The starting design is an 83-residue helical minibinder that lays mainly its first and fourth helices against a PRD domain-containing protein from Atopobiaceae.

Target: MERDELDERIEVLRSCGFVDDAQARELEGMAEALVRECGVSRESEVLATLVTHVAAALRRVREGEPITPLAPETLQDVRESPVYEEALRIQRELLDIISTELPDAEKDFVLVHVGGLLLSQANE

Starting design: GIESLARAYRRIRRMSLEQAQRFLRRLEKRTTDPKLLKEVKKALKKLEKAEGDRRARLLVEIMLAMILDKYHAEAQKVLEELQ

Structure prediction before any mutation:
């Protein structure tokens, strides 16, 4: 069913060992929070990307593999955007759902993805 | 910037199997990073089994997105070359 693409993505992430059962439920909760808070469709490409990115971040933390930090100009784009304060609020909510403490570089990636999501909604 | 990154993830999600293969083979050819090369080869191997298998196709997409997460500068350059 087309409406279950996000659920299928999370199931692939779980069954292939990227996240465990508890983390998969956290990703589902995160996606639900974004649908509720931002009014995005479950079929949103940006939502799917955010879910995948957080799953990848959780795997990187588990395996001790830090990411390369985002370029400073990409972070500055978010800070200068009209959605910055909303993106920070939502980022905080999402990080509270995820029980694993993420490093700052990963939190920055979440912020950029949330900012991108909010900007895509504003352009509708 | 943020739009360029969003565009890259959108392209990754929308790739056909042929487009994914071209992307991965171009990365394989360009990179000198042995860790990236290892990930590219893993993704190419999974891609061989993705024809007609929706779950395997989704796994390849996820692997491509994870490559973009960790190696975004190199991946974006290859995406630009393939336009």
């Amino acid at each position: 069913m087309e409406r279950d693409e996000l659920d299928e993505r999370i199931e692939v992430l779980r069954s292939c060992g990227f996240v465990d059962d508890a983390q998969a439920r956290e990703l589902e909760g995160m996606a639900e929070a974004l649908v509720r808070e931002c009014g995005v469709s479950r079929e949103s490409e940006v939502l799917a990307t955010l879910v995948t990115h957080v799953a990848a971040a959780l795997r990187r933390v588990r395996e001790g593999e830090p990411i390369t930090p985002l370029a400073p100009e990409t972070l500055q784009d978010v800070r200068e955007s009209p959605v910055y304060e909303e993106a920070l609020r939502i980022q905080r909510e999402l990080l509270d759902i995820i029980s694993t403490e993420l490093p700052d570089a990963e939190k920055d990636f979440v912020l950029v993805h949330v900012g991108g999501l909010l900007l895509s909604q504003a352009n509708e | 910037g943020i739009e360029s990154l969003a565009r890259a993830y959108r392209r990754i999600r929308r790739m056909s199997l042929e487009q994914a293969q071209r992307f991965l083979r171009r990365l394989e050819k360009r990179t000198t990073d042995p860790k990236l090369l290892k990930e590219v080869k893993k993704a190419l191997k999974k891609l061989e089994k993705a024809e007609g298998d929706r779950r395997a196709r989704l796994l390849v997409e996820i692997m491509l997105a994870m490559i973009l997460d960790k190696y975004h500068a190199e991946a974006q350059k290859v995406l630009e070359e393939l336009q």

On the first helix, I2 rests against target V112 and G116, and Y9 against target T49 and H113. On the fourth, L58, L59, I62 and M66 cover a greasy patch around target V12 and F18, flanked by salt bridges. All structures here are modelled, and all binding effects are predicted from them rather than measured.

The first design is G1Q+R13E+A65S. G1 grazes target T74 and D77, R13 forms a salt bridge with target E5, and A65 brushes target T52. The way I see it, the prediction is a large loss for binding. E13 sits beside target E45, suggesting charge repulsion, and binder I2 loses its packing, though no edit can be blamed alone.

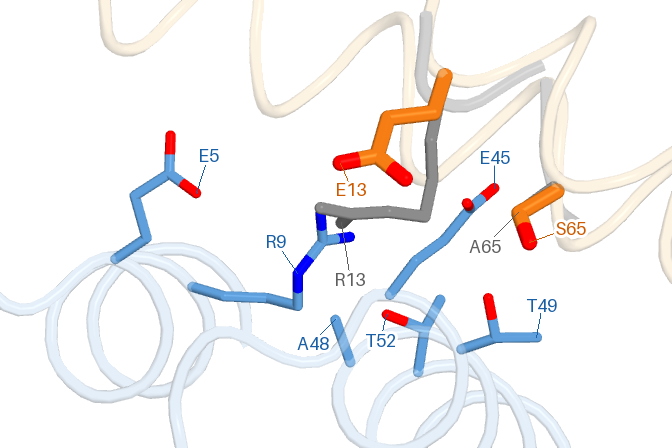
R13E and A65S near target E5, E45 and T52, with old side chains gray, new ones orange and target residues blue. Each close-up shows one of several predicted models, with close polar atoms joined by dashes; the text goes by what most predictions agree on, which may be fewer bonds.

In A6M+K35M+D69E, only D69 starts with steady contacts, to target H53 and R60. Computed against the start, the outcome is positive for binding, and all three edits carry forward. M6 reaches target H113, E69 keeps the aspartate's partners, and M35 makes no lasting contact. The added packing at position 6 is a plausible contributor.

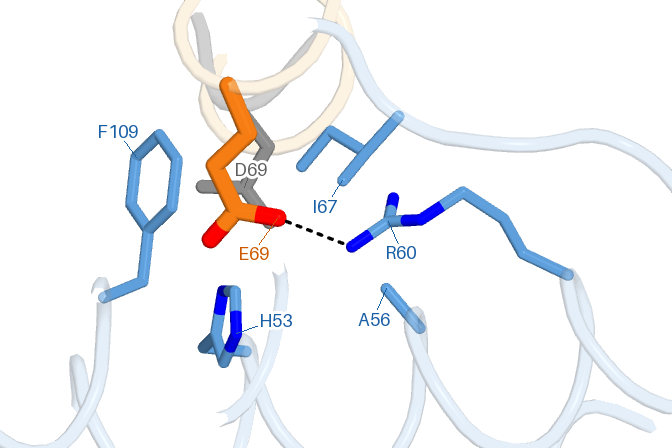
D69E beside target H53 and R60.

R13L replaces an arginine that now pairs with target E45, touches A48 and lies near the target's positive R9. Relative to the best design so far, the predicted association is essentially unaltered, so arginine stays. Leucine still touches target E45; perhaps losing an attraction and a repulsion together evens out.

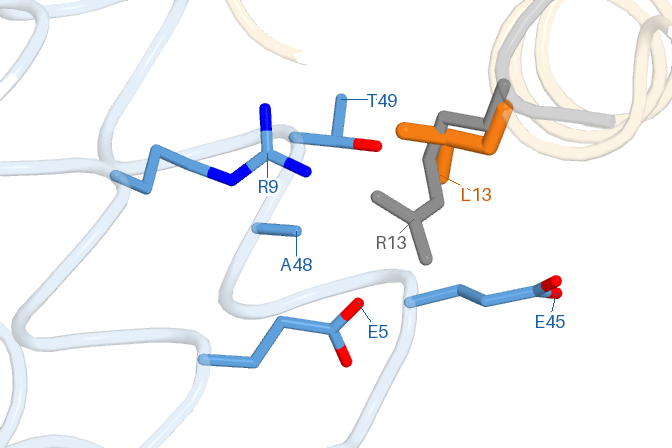
R13L near target R9, E45 and A48.

A65Q lengthens the alanine that skims target T52. I read this as a predicted gain for binding, and it is kept. Glutamine lies against target T49 and T52 and hydrogen-bonds to the T49 backbone. It probably fills space alanine leaves empty while giving its amide a partner.

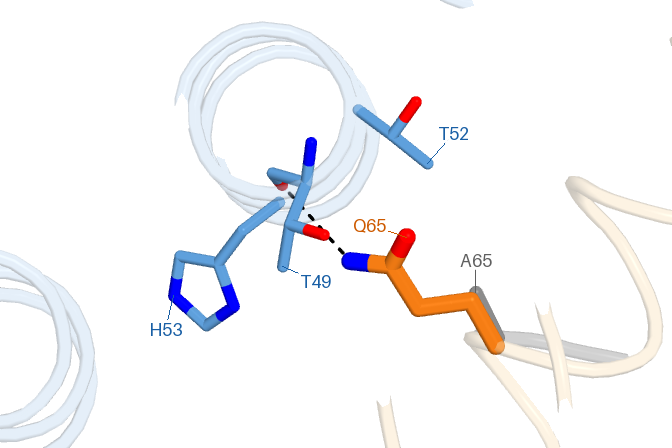
A65Q beside target T49, T52 and H53.

Next comes I2W+M35K+H72Q. I2 touches target D77 and V112, while M35 and H72 have no steady partners. The computed outcome is positive for binding, making this the best design so far. W2 nestles among target T74, D77, V78, S81, V112, G115, G116 and L119, and hydrogen-bonds to the V112 backbone. The glycines, lacking side chains, likely leave room for its broad ring. K35 makes no steady contact and Q72 only faint ones, so tryptophan is the likeliest contributor, though it is not added alone.

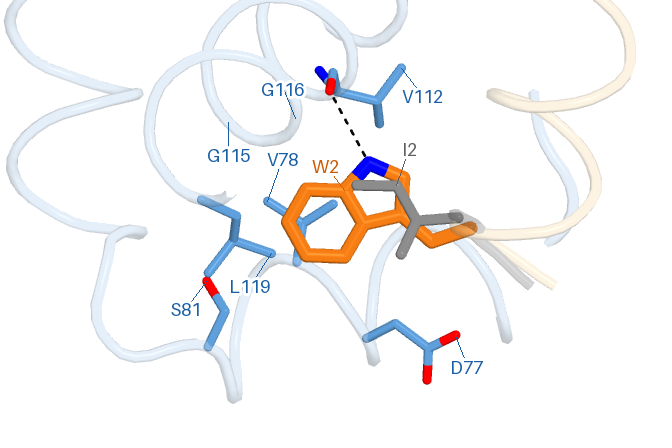
I2W among target V78, V112, G115, G116 and L119.

W2F+M66V+E69Q changes that tryptophan, the methionine against target F18 and A56, and the glutamate hydrogen-bonded to target H53. Relative to the best design so far, the modelled association weakens. F2 lacks the bond to target V112, V66 no longer reaches target A56, and Q69 hydrogen-bonds to target R60 instead of H53. Any of these could matter.

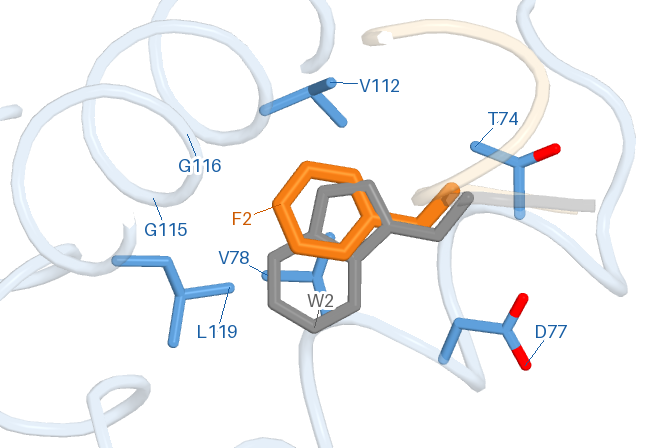
W2F among target V78, V112 and L119.

In R10L+R13F+R54K, R10 grazes target E45, R13 leans on it, and R54 pairs with target E8. As I see the prediction, this is a loss for binding. L10 and F13 both contact target E45, with F13 also reaching A48 and T49, but K54 has no steady partner. The lost salt bridge may outweigh the new packing.

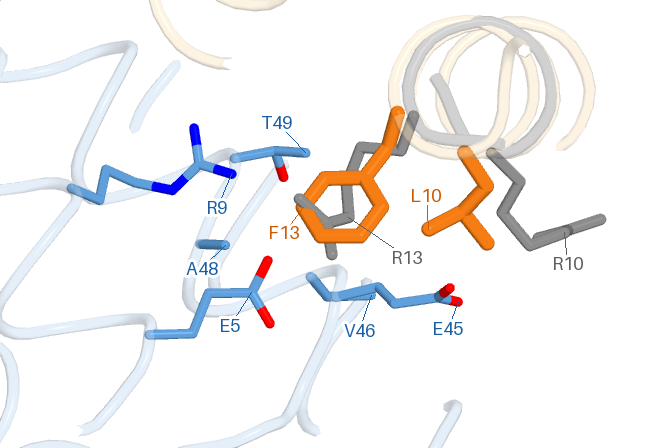
R13F and R10L near target E45, A48 and T49.

M6L+E61S+Q65S edits the residues meeting target V112 and H113 (M6), R9 (E61), and T49 and T52 (Q65). Computed against the best design so far, the outcome is strongly negative for binding. All three replacements only skim the surface. They seem too short, giving up packing, a salt bridge and a backbone hydrogen bond at once.

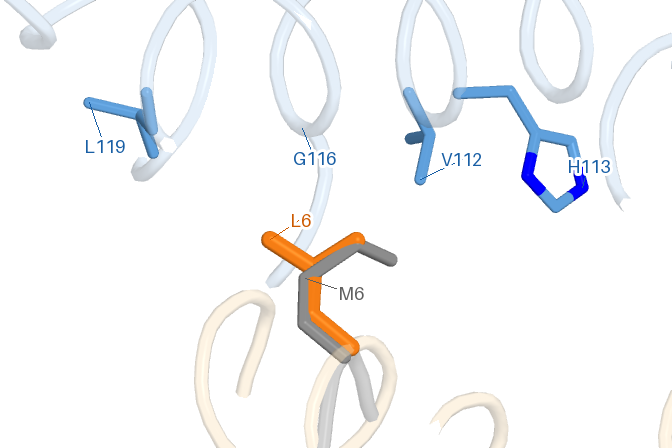
M6L near target V112, H113 and G116.

Y9F removes the hydroxyl from a ring resting on target T49 and H113. The predicted association stays about the same, and tyrosine is retained. F9 keeps target H113 and trades T49 for F109, suggesting that the hydroxyl adds little.

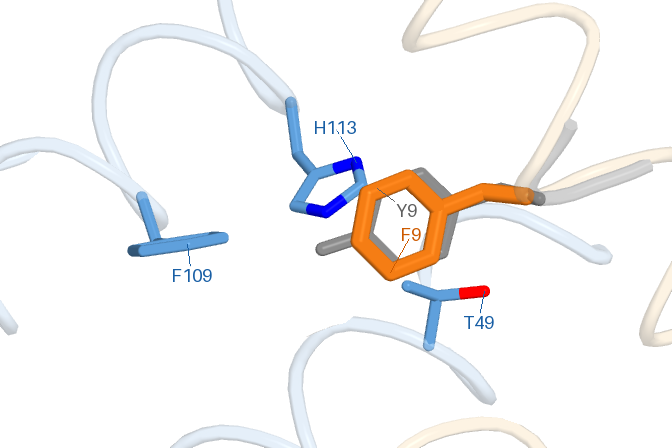
Y9F beside target T49, F109 and H113.

In G1A+R55L+Q65E, G1 grazes target T74 and D77, R55 pairs with target E8, and Q65 bonds to the target's T49 backbone. To my eye, the prediction is a large loss for binding. A1 gains contacts, L55 loses the salt bridge, and binder E65 turns to target R9 and T52. Glutamate cannot donate a hydrogen bond as glutamine does, which may be part of the cost.

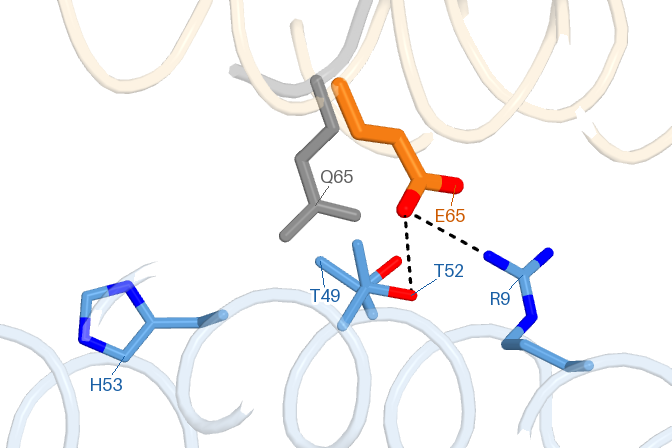
Q65E near target R9, T49 and T52.

Q65L changes only that glutamine, with its contacts to target T49 and T52. Against the best design so far, the computed outcome is negative for binding. Leucine keeps target T52 but loses T49 and the hydrogen bond, so similar bulk apparently cannot replace the amide.

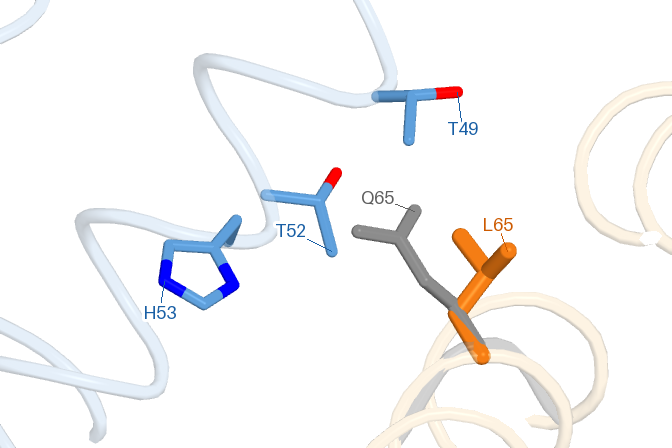
Q65L beside target T49, T52 and H53.

W2H+Y9Q+R13V alters the pocket tryptophan, the tyrosine on target T49 and H113, and the arginine on target E45. Relative to the best design so far, the predicted association is much weaker. H2 keeps the bond to target V112 but covers less of the pocket, Q9 loses target H113, and V13 still touches target E45. Reduced packing along the first helix is a likely cause.

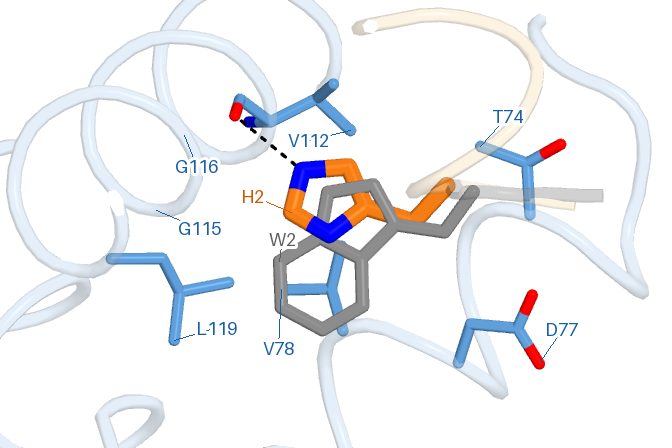
W2H among target D77, V78, V112 and G115.

In R13K+E69Y+Q72D, R13 touches target E45, E69 meets target H53 and F109, and Q72 brushes the target loop around T68. My reading is a large predicted loss for binding. K13 stays by target E45 and D72 has no steady contact. Y69 loses the hydrogen bond to target H53 but gains others to R60 and E106. The contacts do not readily explain so large a drop.

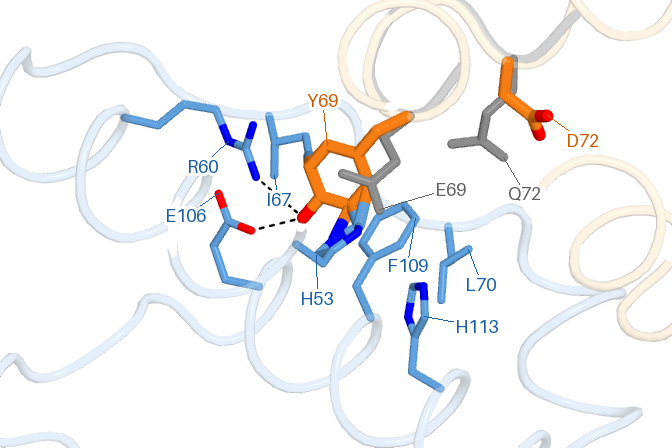
E69Y and Q72D near target H53, R60, E106 and F109.

L58M+Q65S+E69V changes the leucine on target E8, R9 and V12, plus the residues hydrogen-bonded to target T49 and H53. Computed against the best design so far, it comes out negative for binding. M58 keeps the same neighbors, S65 loses contact, and V69 touches target H53 without bonding to it. The missing hydrogen bonds may be responsible.

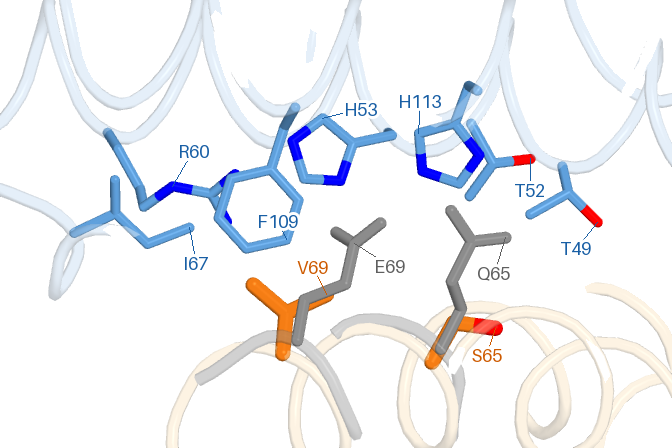
E69V and Q65S near target T49, T52 and H53.

W2M puts a flexible side chain where tryptophan spans the target pocket from T74 to L119. Relative to the best design so far, the modelled association is about unchanged, and tryptophan stays. Methionine still contacts target D77, V78, G115 and L119, without the V112 hydrogen bond. Hydrophobic filling may therefore matter more than that bond.

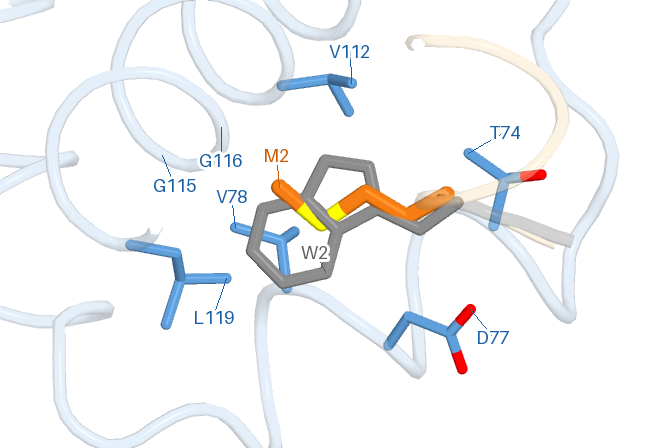
W2M among target D77, V78, G115 and L119.

W2K+E69S+K70H edits the same tryptophan, the glutamate on target H53, and a lysine paired with target E65. The way I see it, this is a large predicted loss for binding. K2 keeps only a backbone bond to target D77, S69 makes glancing contacts, and H70 swaps the salt bridge for target I67 and T68. Leaving the pocket unfilled probably contributes.

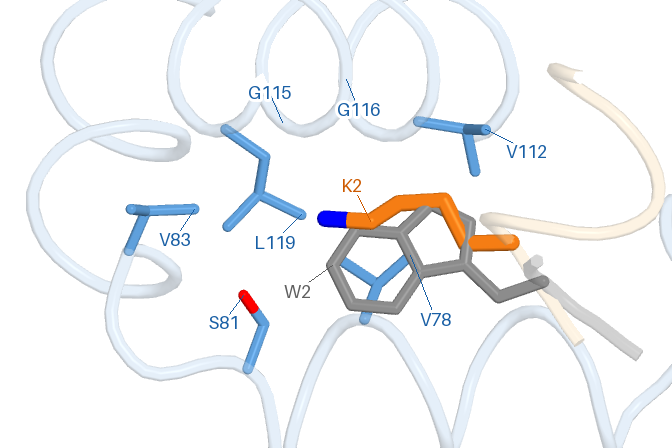
W2K near target V78, V112 and L119.

The best design overall is the fifth, carrying I2W+A6M+A65Q+D69E+H72Q, with position 35 back to lysine. It is predicted to bind far better than the start, and its interface is modelled with confidence.

Final design: GWESLMRAYRRIRRMSLEQAQRFLRRLEKRTTDPKLLKEVKKALKKLEKAEGDRRARLLVEIMLQMILEKYQAEAQKVLEELQ

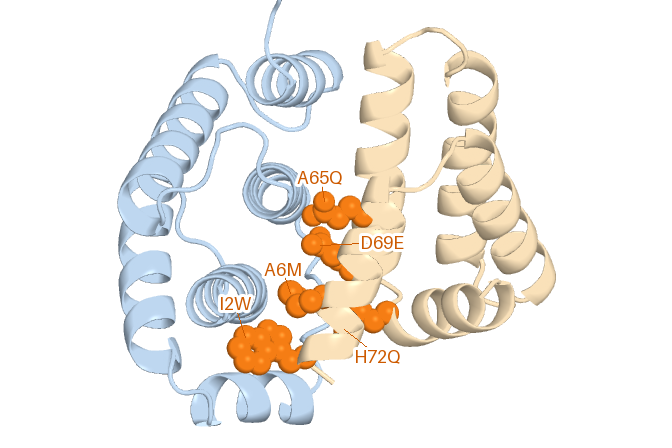
The final complex, with the target pale blue, the binder pale orange and side chains that differ from the start as orange spheres.

On the binder's first helix, the predictions favor a large hydrophobic residue at position 2, in the pocket by target G115 and G116. Tryptophan and methionine do about equally well there. Binder M6 and an aromatic ring at position 9 cover target H113, while position 13 accepts arginine or leucine.

On the fourth helix, the clearest preference is glutamine at position 65, reaching the target's T49 backbone. The favored design also keeps hydrophobic residues at 58, 59, 62 and 66, E69 against target H53, and complementary charges: R54 and R55 for target E8, E61 for target R9, and K70 for target E65.

The predictions argue against leucine at binder position 65. More tentatively, because these edits come in groups, they disfavor shortening 65 or 69, placing tyrosine at 69, lysine at 2 or glutamate at 13 or 65, and giving up the flanking salt bridges.